Mutating a nanobody against ribosome-associated protein Y

The target was ribosome-associated protein Y from Gallaecimonas: MRIDITSRTQPVTAALEAQIHKQLGKLERFDVPFINPKLIIDRDGMAVVMEATIGLPNGDLVAKARDMDGYAALGALTQKLQRQLKTYLHKPNAHRSARTTRAQALIPASDAA

The starting nanobody, numbered sequentially along its chain, was: QVQLQESGGGLEQPGGSLRLSCATSGVYGFINGRGWYRQAPGKQRELVATFSSDGTKNYADFVEGRFTISRDNAKNTVYLQMNGLRPEDTAVYYCHARIQLFDETEPRDYWGQGTQVTVSS

Predicted starting complex, target first:
């Protein structure tokens, strides 16, 4: 999965990027096309904050996680995205047509967060 | 800068209990592992207990179920509950963390200054 990674506090190192790809790559097992995956890493005091936006055909995944440890933040983020992805996959026509977030404000409220 | 600060050491009777704390500050990165080591006079530093990033706990064989490692992520603090203390547990106990800071390419080991645990014979 190609992920556009932005850090608001410092440059993204190869080590940080590799760990992000390793964790979020677990979502690829669901065999769904991911559209423009983006991850923003930020700092809130001493905490690590991560926010992801991933486009889907006729939907999207949006999650945010916060922890004092980067592994815990990334793990929690991945779990939230996975939960949303499972909900998406149980809806009719979820994976048959692609819609970008740019083409629509958001998919109607029938999607679970 | 990464700092590890131990507390909770002291003098105890055989069979007694102590709780060690290690507060961590200055981390912006991945904590690959955290744990406790000890060093008795004239001996090499040895592993007591570790907590890996996935939550797995490991204990040295000499612990024999007497010690429990735990953590409070909100306080970025790791604990060692020491029960059934024995005179051979007398040592300086060191907090350890292996941390990959986001601005560094390699993980590093970080150590506290140590806290003395003494169990009277």
């Amino acid at each position: 999965m190609r992920i556009d990674i932005t850090s608001r506090t410092q440059p993204v190192t190869a080590a940080l990027e590799a760990q992000i790809h390793k964790q979020l790559g677990k979502l690829e097992r669901f065999d769904v096309p991911f559209i423009n995956p983006k991850l923003i890493i930020d700092r809130d005091g001493m905490a690590v904050v991560m926010e992801a936006t991933i486009g889907l055909p006729n939907g999207d995944l949006v999650a945010k996680a916060r922890d004092m440890d980067g592994y815990a933040a990334l793990g929690a983020l991945t779990q939230k995205l996975q939960r949303q992805l499972k909900t998406y996959l149980h809806k009719p026509n979820a994976h048959r047509s692609a819609r970008t977030t740019r083409a629509q404000a958001l998919i109607p409220a029938s999607d679970a967060a | 800068q990464v700092q590890l600060q131990e507390s909770g050491g002291g003098l105890e009777q055989p069979g007694g209990s102590l709780r060690l704390s290690c507060a961590t500050s200055g981390v912006y990165g991945f904590i690959n592992g955290r744990g406790w080591y000890r060093q008795a006079p004239g001996k090499q530093r040895e592993l007591v207990a570790t907590f890996s990033s996935d939550g797995t706990k490991n204990y040295a064989d000499f612990v024999e179920g007497r010690f429990t490692i735990s953590r409070d992520n909100a306080k970025n603090t790791v604990y060692l509950q020491m029960n059934g203390l024995r005179p051979e547990d007398t040592a300086v106990y060191y907090c350890h963390a292996r941390i990959q800071l986001f601005d560094e390419t390699e993980p590093r080991d970080y150590w506290g200054q140590g806290t003395q645990v003494t169990v009277s014979s």

Every structure and outcome here came from computational prediction, and none from an assay.

The first trial, V27W in the binder's CDR1, was predicted to enhance affinity. Valine had only grazed the target's M46, whereas tryptophan lay against M68 and D69 in a target loop. The binder's neighboring Y28 gained contact with M46 and lost a hydrogen bond to T9. The broad indole probably covered surface that valine could not reach. This variant became the incumbent, the best design so far.

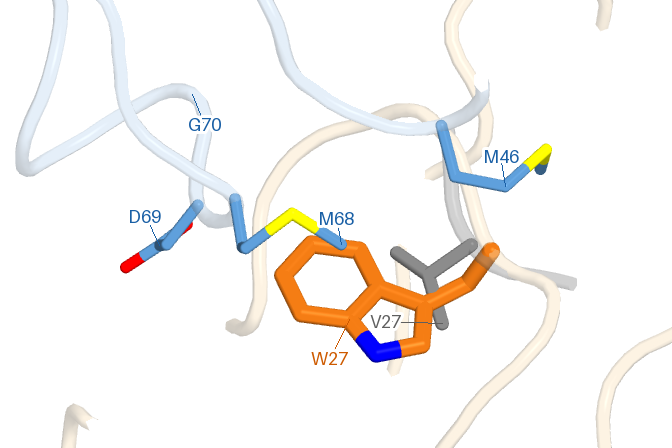
V27W beside target M46, M68, D69 and G70, with the old side chain gray, the new one orange and the target's residues blue. In every panel, a dashed line is a polar contact in that particular model; the text follows the consensus of the predictions, so the two can differ.

In the model, the next variant, Y28R+F30V, seemed to bind far less strongly than the incumbent. Binder Y28 had rested against target Q10, R43, M46, A47 and V48 and hydrogen-bonded to the backbone of D42. Binder F30 had nestled among the helical residues L16, Q19, G70 and Y71. With both CDR1 rings gone, the binder could not be placed reliably, and neither mutation could be blamed alone.

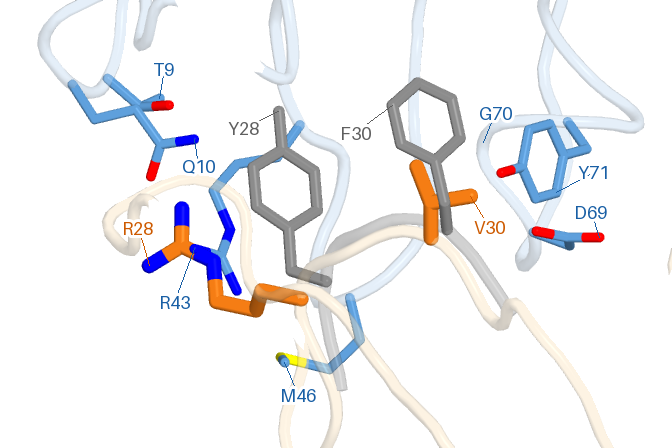
Y28R+F30V laid onto the earlier pose, near target R43, M46, G70 and Y71.

What F30L did to predicted binding was reduce it sharply. Leucine kept the position hydrophobic, yet no trustworthy complex emerged. This single mutation suggested that the site around target L16 and Y71 needed the size and flat shape of phenylalanine.

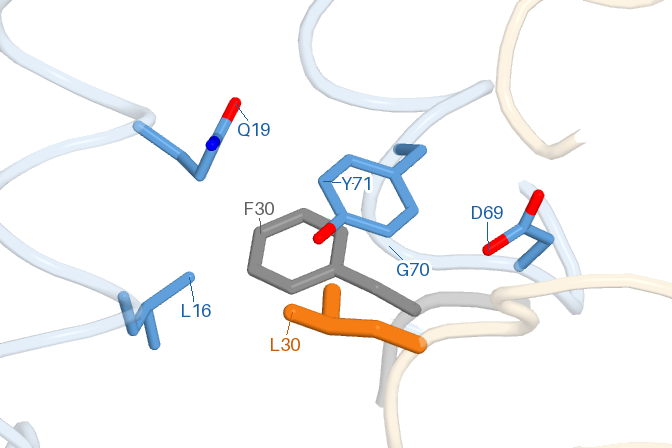
F30L with target L16, Q19, G70 and Y71.

Next came Y28K+F30E, which greatly weakened predicted affinity and left the binding arrangement uncertain. Lysine would have brought a positive charge near target R43, and glutamate a negative one into the largely nonpolar surroundings of binder F30. Either could have been costly.

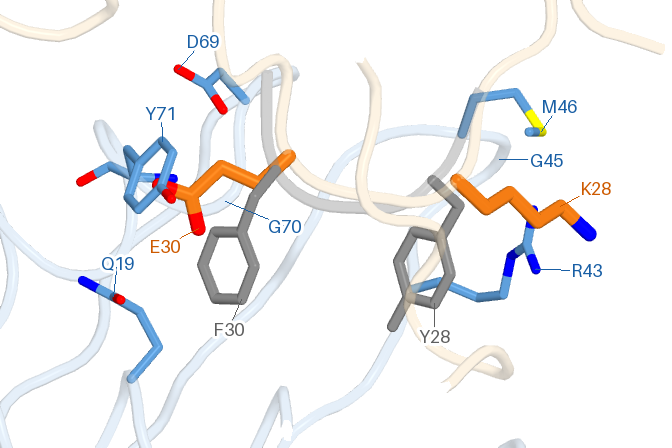
Y28K+F30E laid onto the earlier pose, near target Q19, R43 and Y71.

If F30Y+F102G were made, the model indicated, binding would be severely compromised. Binder F102, in CDR3, had touched target L16 and V48, and glycine removed that side chain, while tyrosine added a hydroxyl to the ring at position 30. No dependable structure was obtained to tell their effects apart.

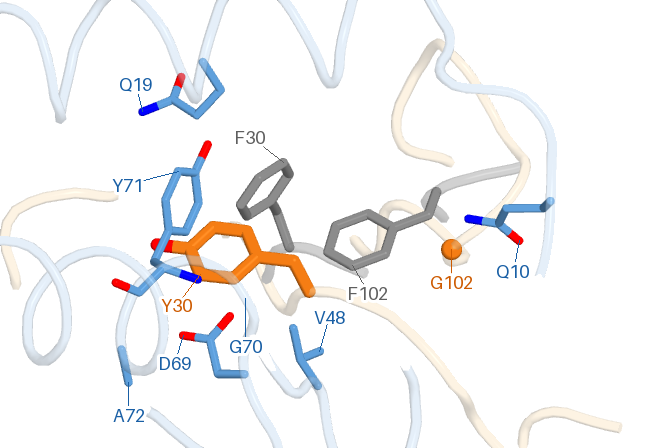
F30Y+F102G laid onto the earlier pose, near target Q10, Q19, V48 and Y71.

Basically, G26Y pushed predicted binding a long way down. This CDR1 glycine had hardly met target M46, while tyrosine leaned on M46 and R43 and hydrogen-bonded to R43. Binder Y28 recovered its bond to T9 but lost its contact with M46. These contacts did not explain so large a drop; perhaps the loop needed glycine's backbone freedom.

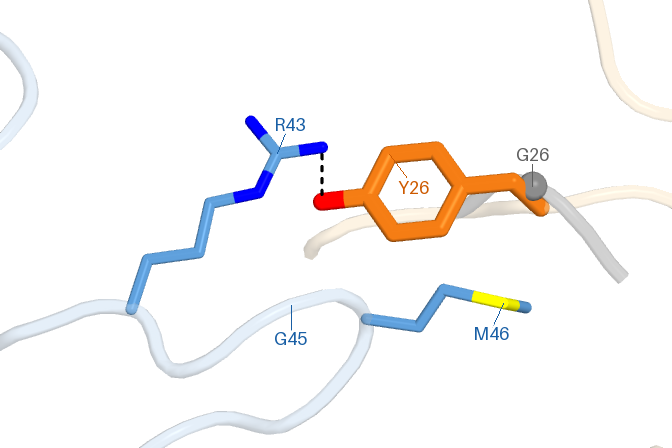
G26Y with target R43, G45 and M46.

The prediction for Y28L was a large reduction in affinity. Leucine still touched target R43, A47 and V48, but it lost Q10, M46 and the hydrogen bond to the D42 backbone. Binder F102 picked up contact with Q10, which evidently did not compensate. Tyrosine appeared to suit this site by combining a broad ring with a hydrogen-bonding tip.

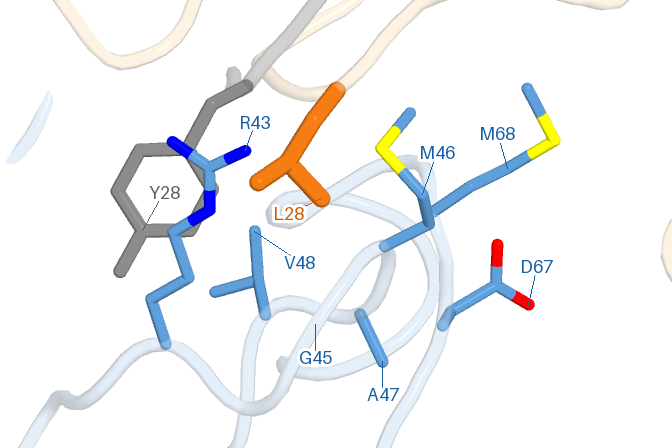
Y28L with target R43, M46, A47 and V48.

It seemed from the prediction that G26L+G29R bound much less strongly than the incumbent. Binder G26 had made little contact, but G29, also in CDR1, had formed a backbone-to-backbone hydrogen bond with target G70. The variant had no credible placement. Such a close approach probably left little room for arginine, though losing G26 might also have mattered.

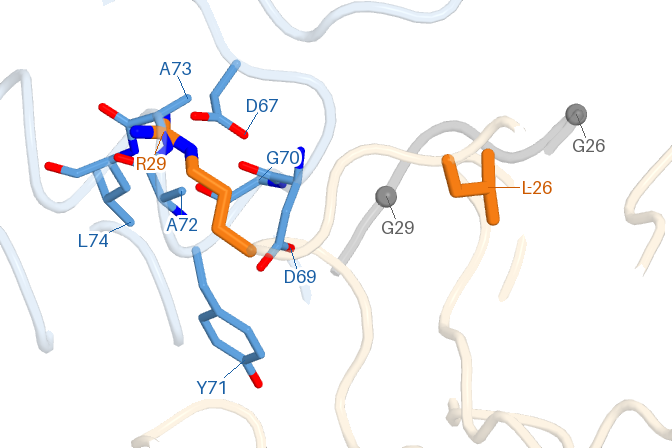
G26L+G29R laid onto the earlier pose, near target D69, G70 and Y71.

The effect of F30Y+I31K on modelled binding was to reduce it greatly. Binder I31, in CDR1, had touched target D69 and hydrogen-bonded to it through its own backbone. Lysine might in principle have paired with that aspartate, but the model settled on no reliable complex, and the added hydroxyl at position 30 was an equally possible cause.

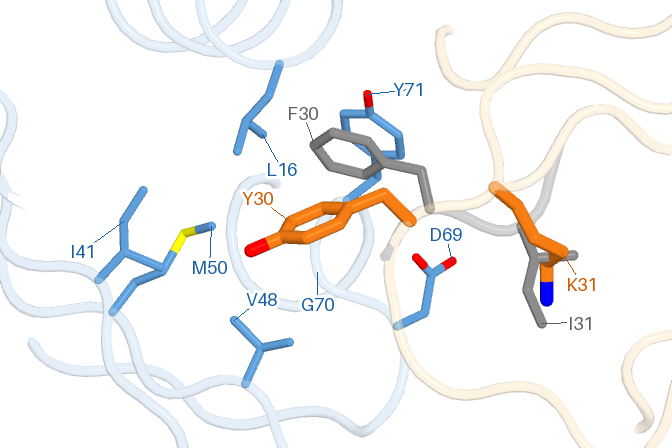
F30Y+I31K with target L16, V48, D69 and Y71.

As for Y28R+F30Y, it weakened predicted affinity drastically, and its position on the target was unclear. Arginine could have been repelled by target R43, and tyrosine could have buried a polar group near L16. Tyrosine at position 30 had now appeared with three different partner mutations and the same result, which cast suspicion on it without isolating it.

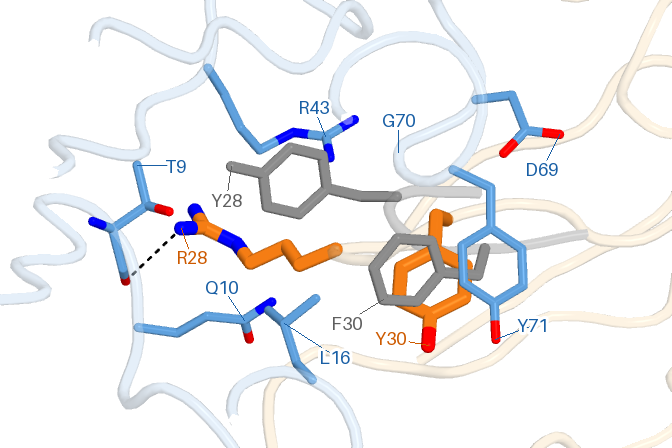
Y28R+F30Y with target Q10, L16, R43 and Y71.

With G29L+N32W, binding was expected to be badly compromised. Binder G29 had bonded to target G70, and N32, further along CDR1, had touched and hydrogen-bonded to Y71. Both replacements added bulk against the same helix, so crowding was plausible, although the predicted structure was too uncertain to confirm it.

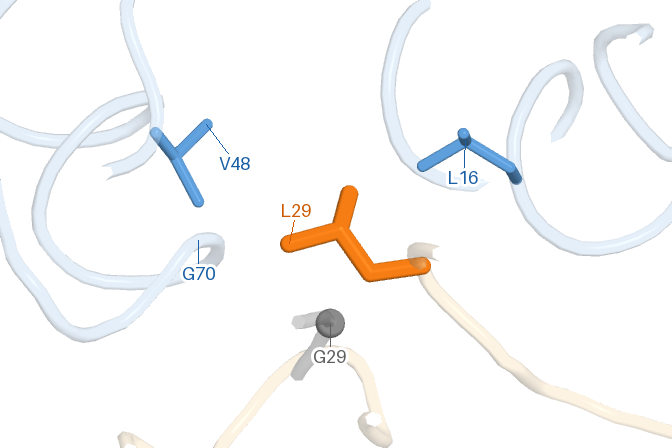
G29L with target L16, V48 and G70.

In short, I31L+N32V pushed predicted binding upward. Leucine preserved both the contact and the backbone hydrogen bond with target D69. Valine gave up asparagine's interactions with Y71 and made no steady contact of its own. The contacts did not explain the gain, but they showed that the bond to Y71 was dispensable in this combination. Both mutations joined V27W in the incumbent.

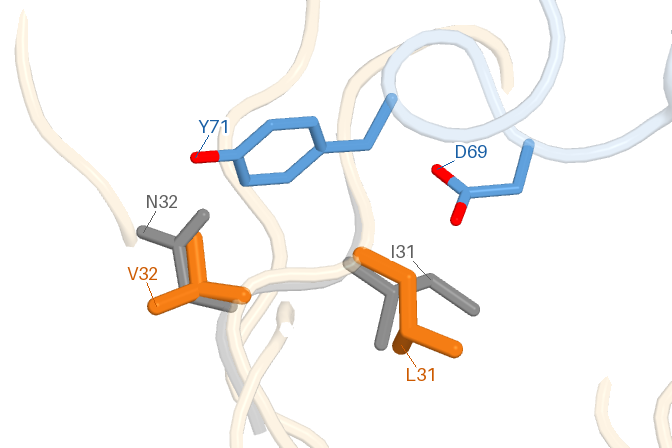
I31L+N32V with target D69 and Y71.

The following trial, S53H+T105E, was scored as affinity-enhancing by the prediction. In the binder's CDR2, histidine touched target Y71, as serine had. In CDR3, threonine had only brushed A15, whereas glutamate lay along T13 and hydrogen-bonded to the A15 backbone. A carboxylate suits the exposed backbone amides at the start of a helix, which offered one explanation, though histidine might also have contributed. Both were carried forward.

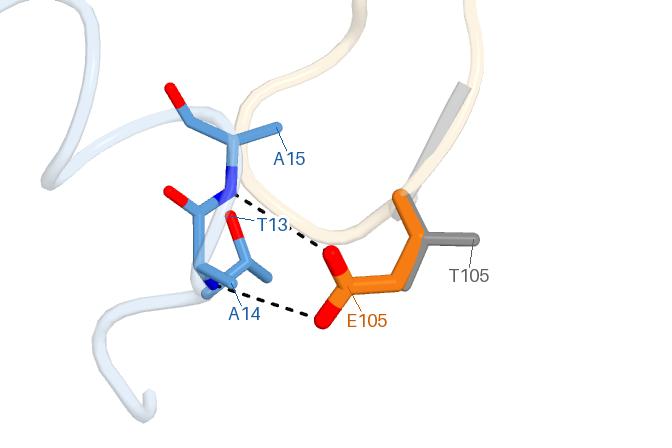
T105E with target T13, A14 and A15.

The W27Y+F102Y variant appeared, computationally, to bind far less strongly than the incumbent. At binder position 27, tyrosine kept contact with target D69 and added a hydrogen bond to it, but lost M68. Binder F102 had touched L16 and V48 and made a backbone hydrogen bond to Q10. Its replacement touched Q10, L16 and I41 and bonded to S7, giving up V48 and the backbone bond. The new polar interactions apparently did not repay what was lost.

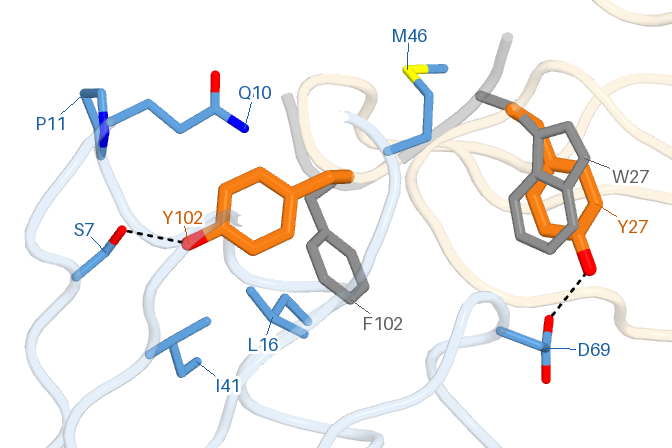
W27Y+F102Y with target S7, Q10, L16, I41 and D69.

What H53S+E105L did to predicted binding was reduce it. The restored serine still touched target Y71, but leucine merely skimmed T13, A14 and A15, and its side chain could not accept glutamate's hydrogen bond. That fitted a role for binder E105 at the helix start, although positions 53 and 105 had again changed together.

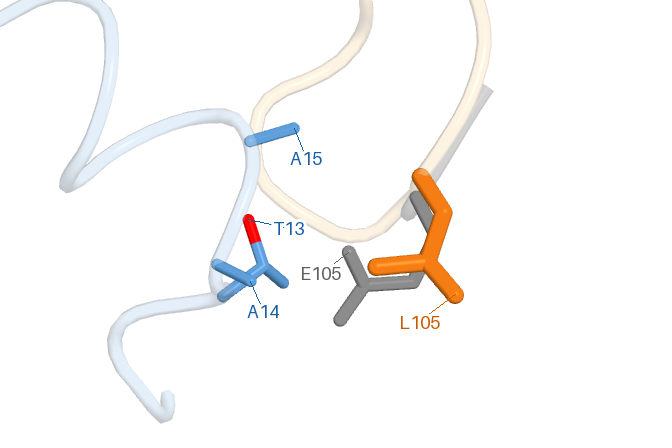
E105L with target T13, A14 and A15.

For G29R+L31P, the model predicted a severe weakening of affinity and offered no convincing complex. Binder G29 and L31 had made backbone hydrogen bonds to target G70 and D69, respectively. Arginine could have crowded the first, while proline, which lacks an amide hydrogen and restricts the backbone, could have disrupted the second.

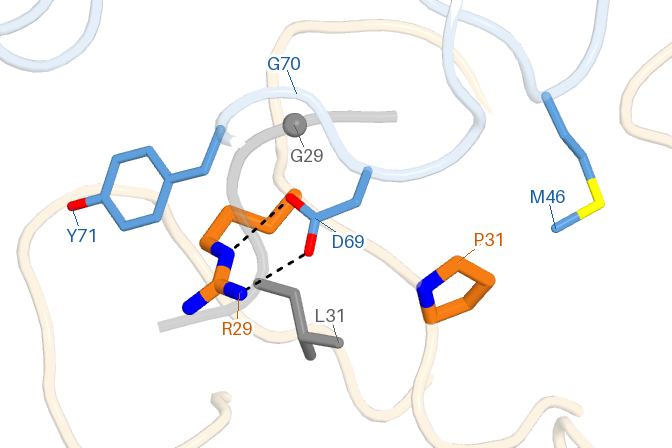
G29R+L31P with target D69, G70 and Y71.

Were Y28L+G29D made, binding would probably be heavily compromised, according to the model, which could not position this variant with any certainty. Y28L alone had already been costly, shedding the bond to target D42. Aspartate added a side chain where binder G29 had met G70, and a negative charge near target D69, but its separate effect was unknown.

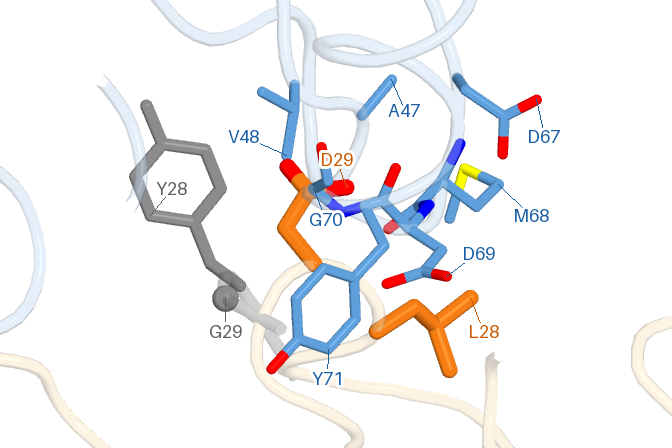
Y28L+G29D laid onto the earlier pose, near target V48, D69 and G70.

The best design overall was therefore V27W+I31L+N32V+S53H+T105E. It had a confidently modelled interface and was predicted to bind far better than the starting nanobody.

Its sequence was: QVQLQESGGGLEQPGGSLRLSCATSGWYGFLVGRGWYRQAPGKQRELVATFSHDGTKNYADFVEGRFTISRDNAKNTVYLQMNGLRPEDTAVYYCHARIQLFDEEEPRDYWGQGTQVTVSS

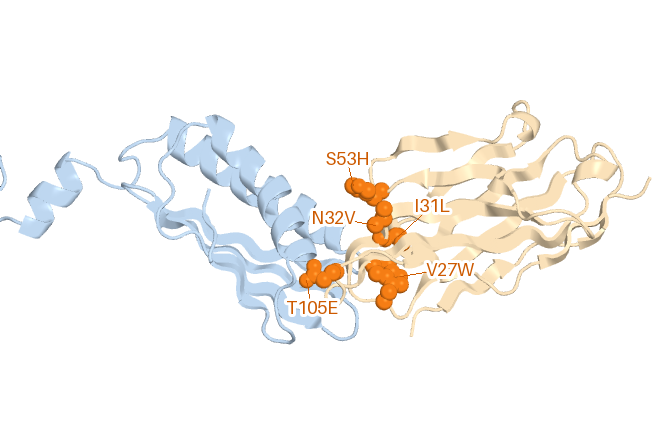
The final complex, with the target pale blue, the binder pale orange and the side chains that differ from the start as orange spheres.

So what did this target want from a binder? The predictions favored an intact CDR1 core: tyrosine at 28 to cover target R43 and V48 and bond to the D42 backbone, glycine at 29 to approach G70, and phenylalanine at 30 to fit among L16, Q19 and Y71. Beside that core, they favored the large ring of tryptophan at 27, against M68 and D69, and glycine at 26.

The favored design also kept a backbone bond from position 31 to target D69 and the nonpolar ring of F102 against L16 and V48. Leucine at 31 with valine at 32 helped as a pair, as did histidine at 53, beside Y71, with glutamate at 105, accepting a hydrogen bond from the A15 backbone.

The predictions argued against leucine in place of either core ring and against tyrosine at 26. They also disfavored every variant with a charge at 28 or 30, a side chain at 29, a hydroxyl on the ring at 30 or 102, or lysine or proline at 31, though these were tried only in combinations. An extra hydrogen bond was no guarantee of better predicted binding, and the gains all came from changes around an unaltered Y28, G29 and F30.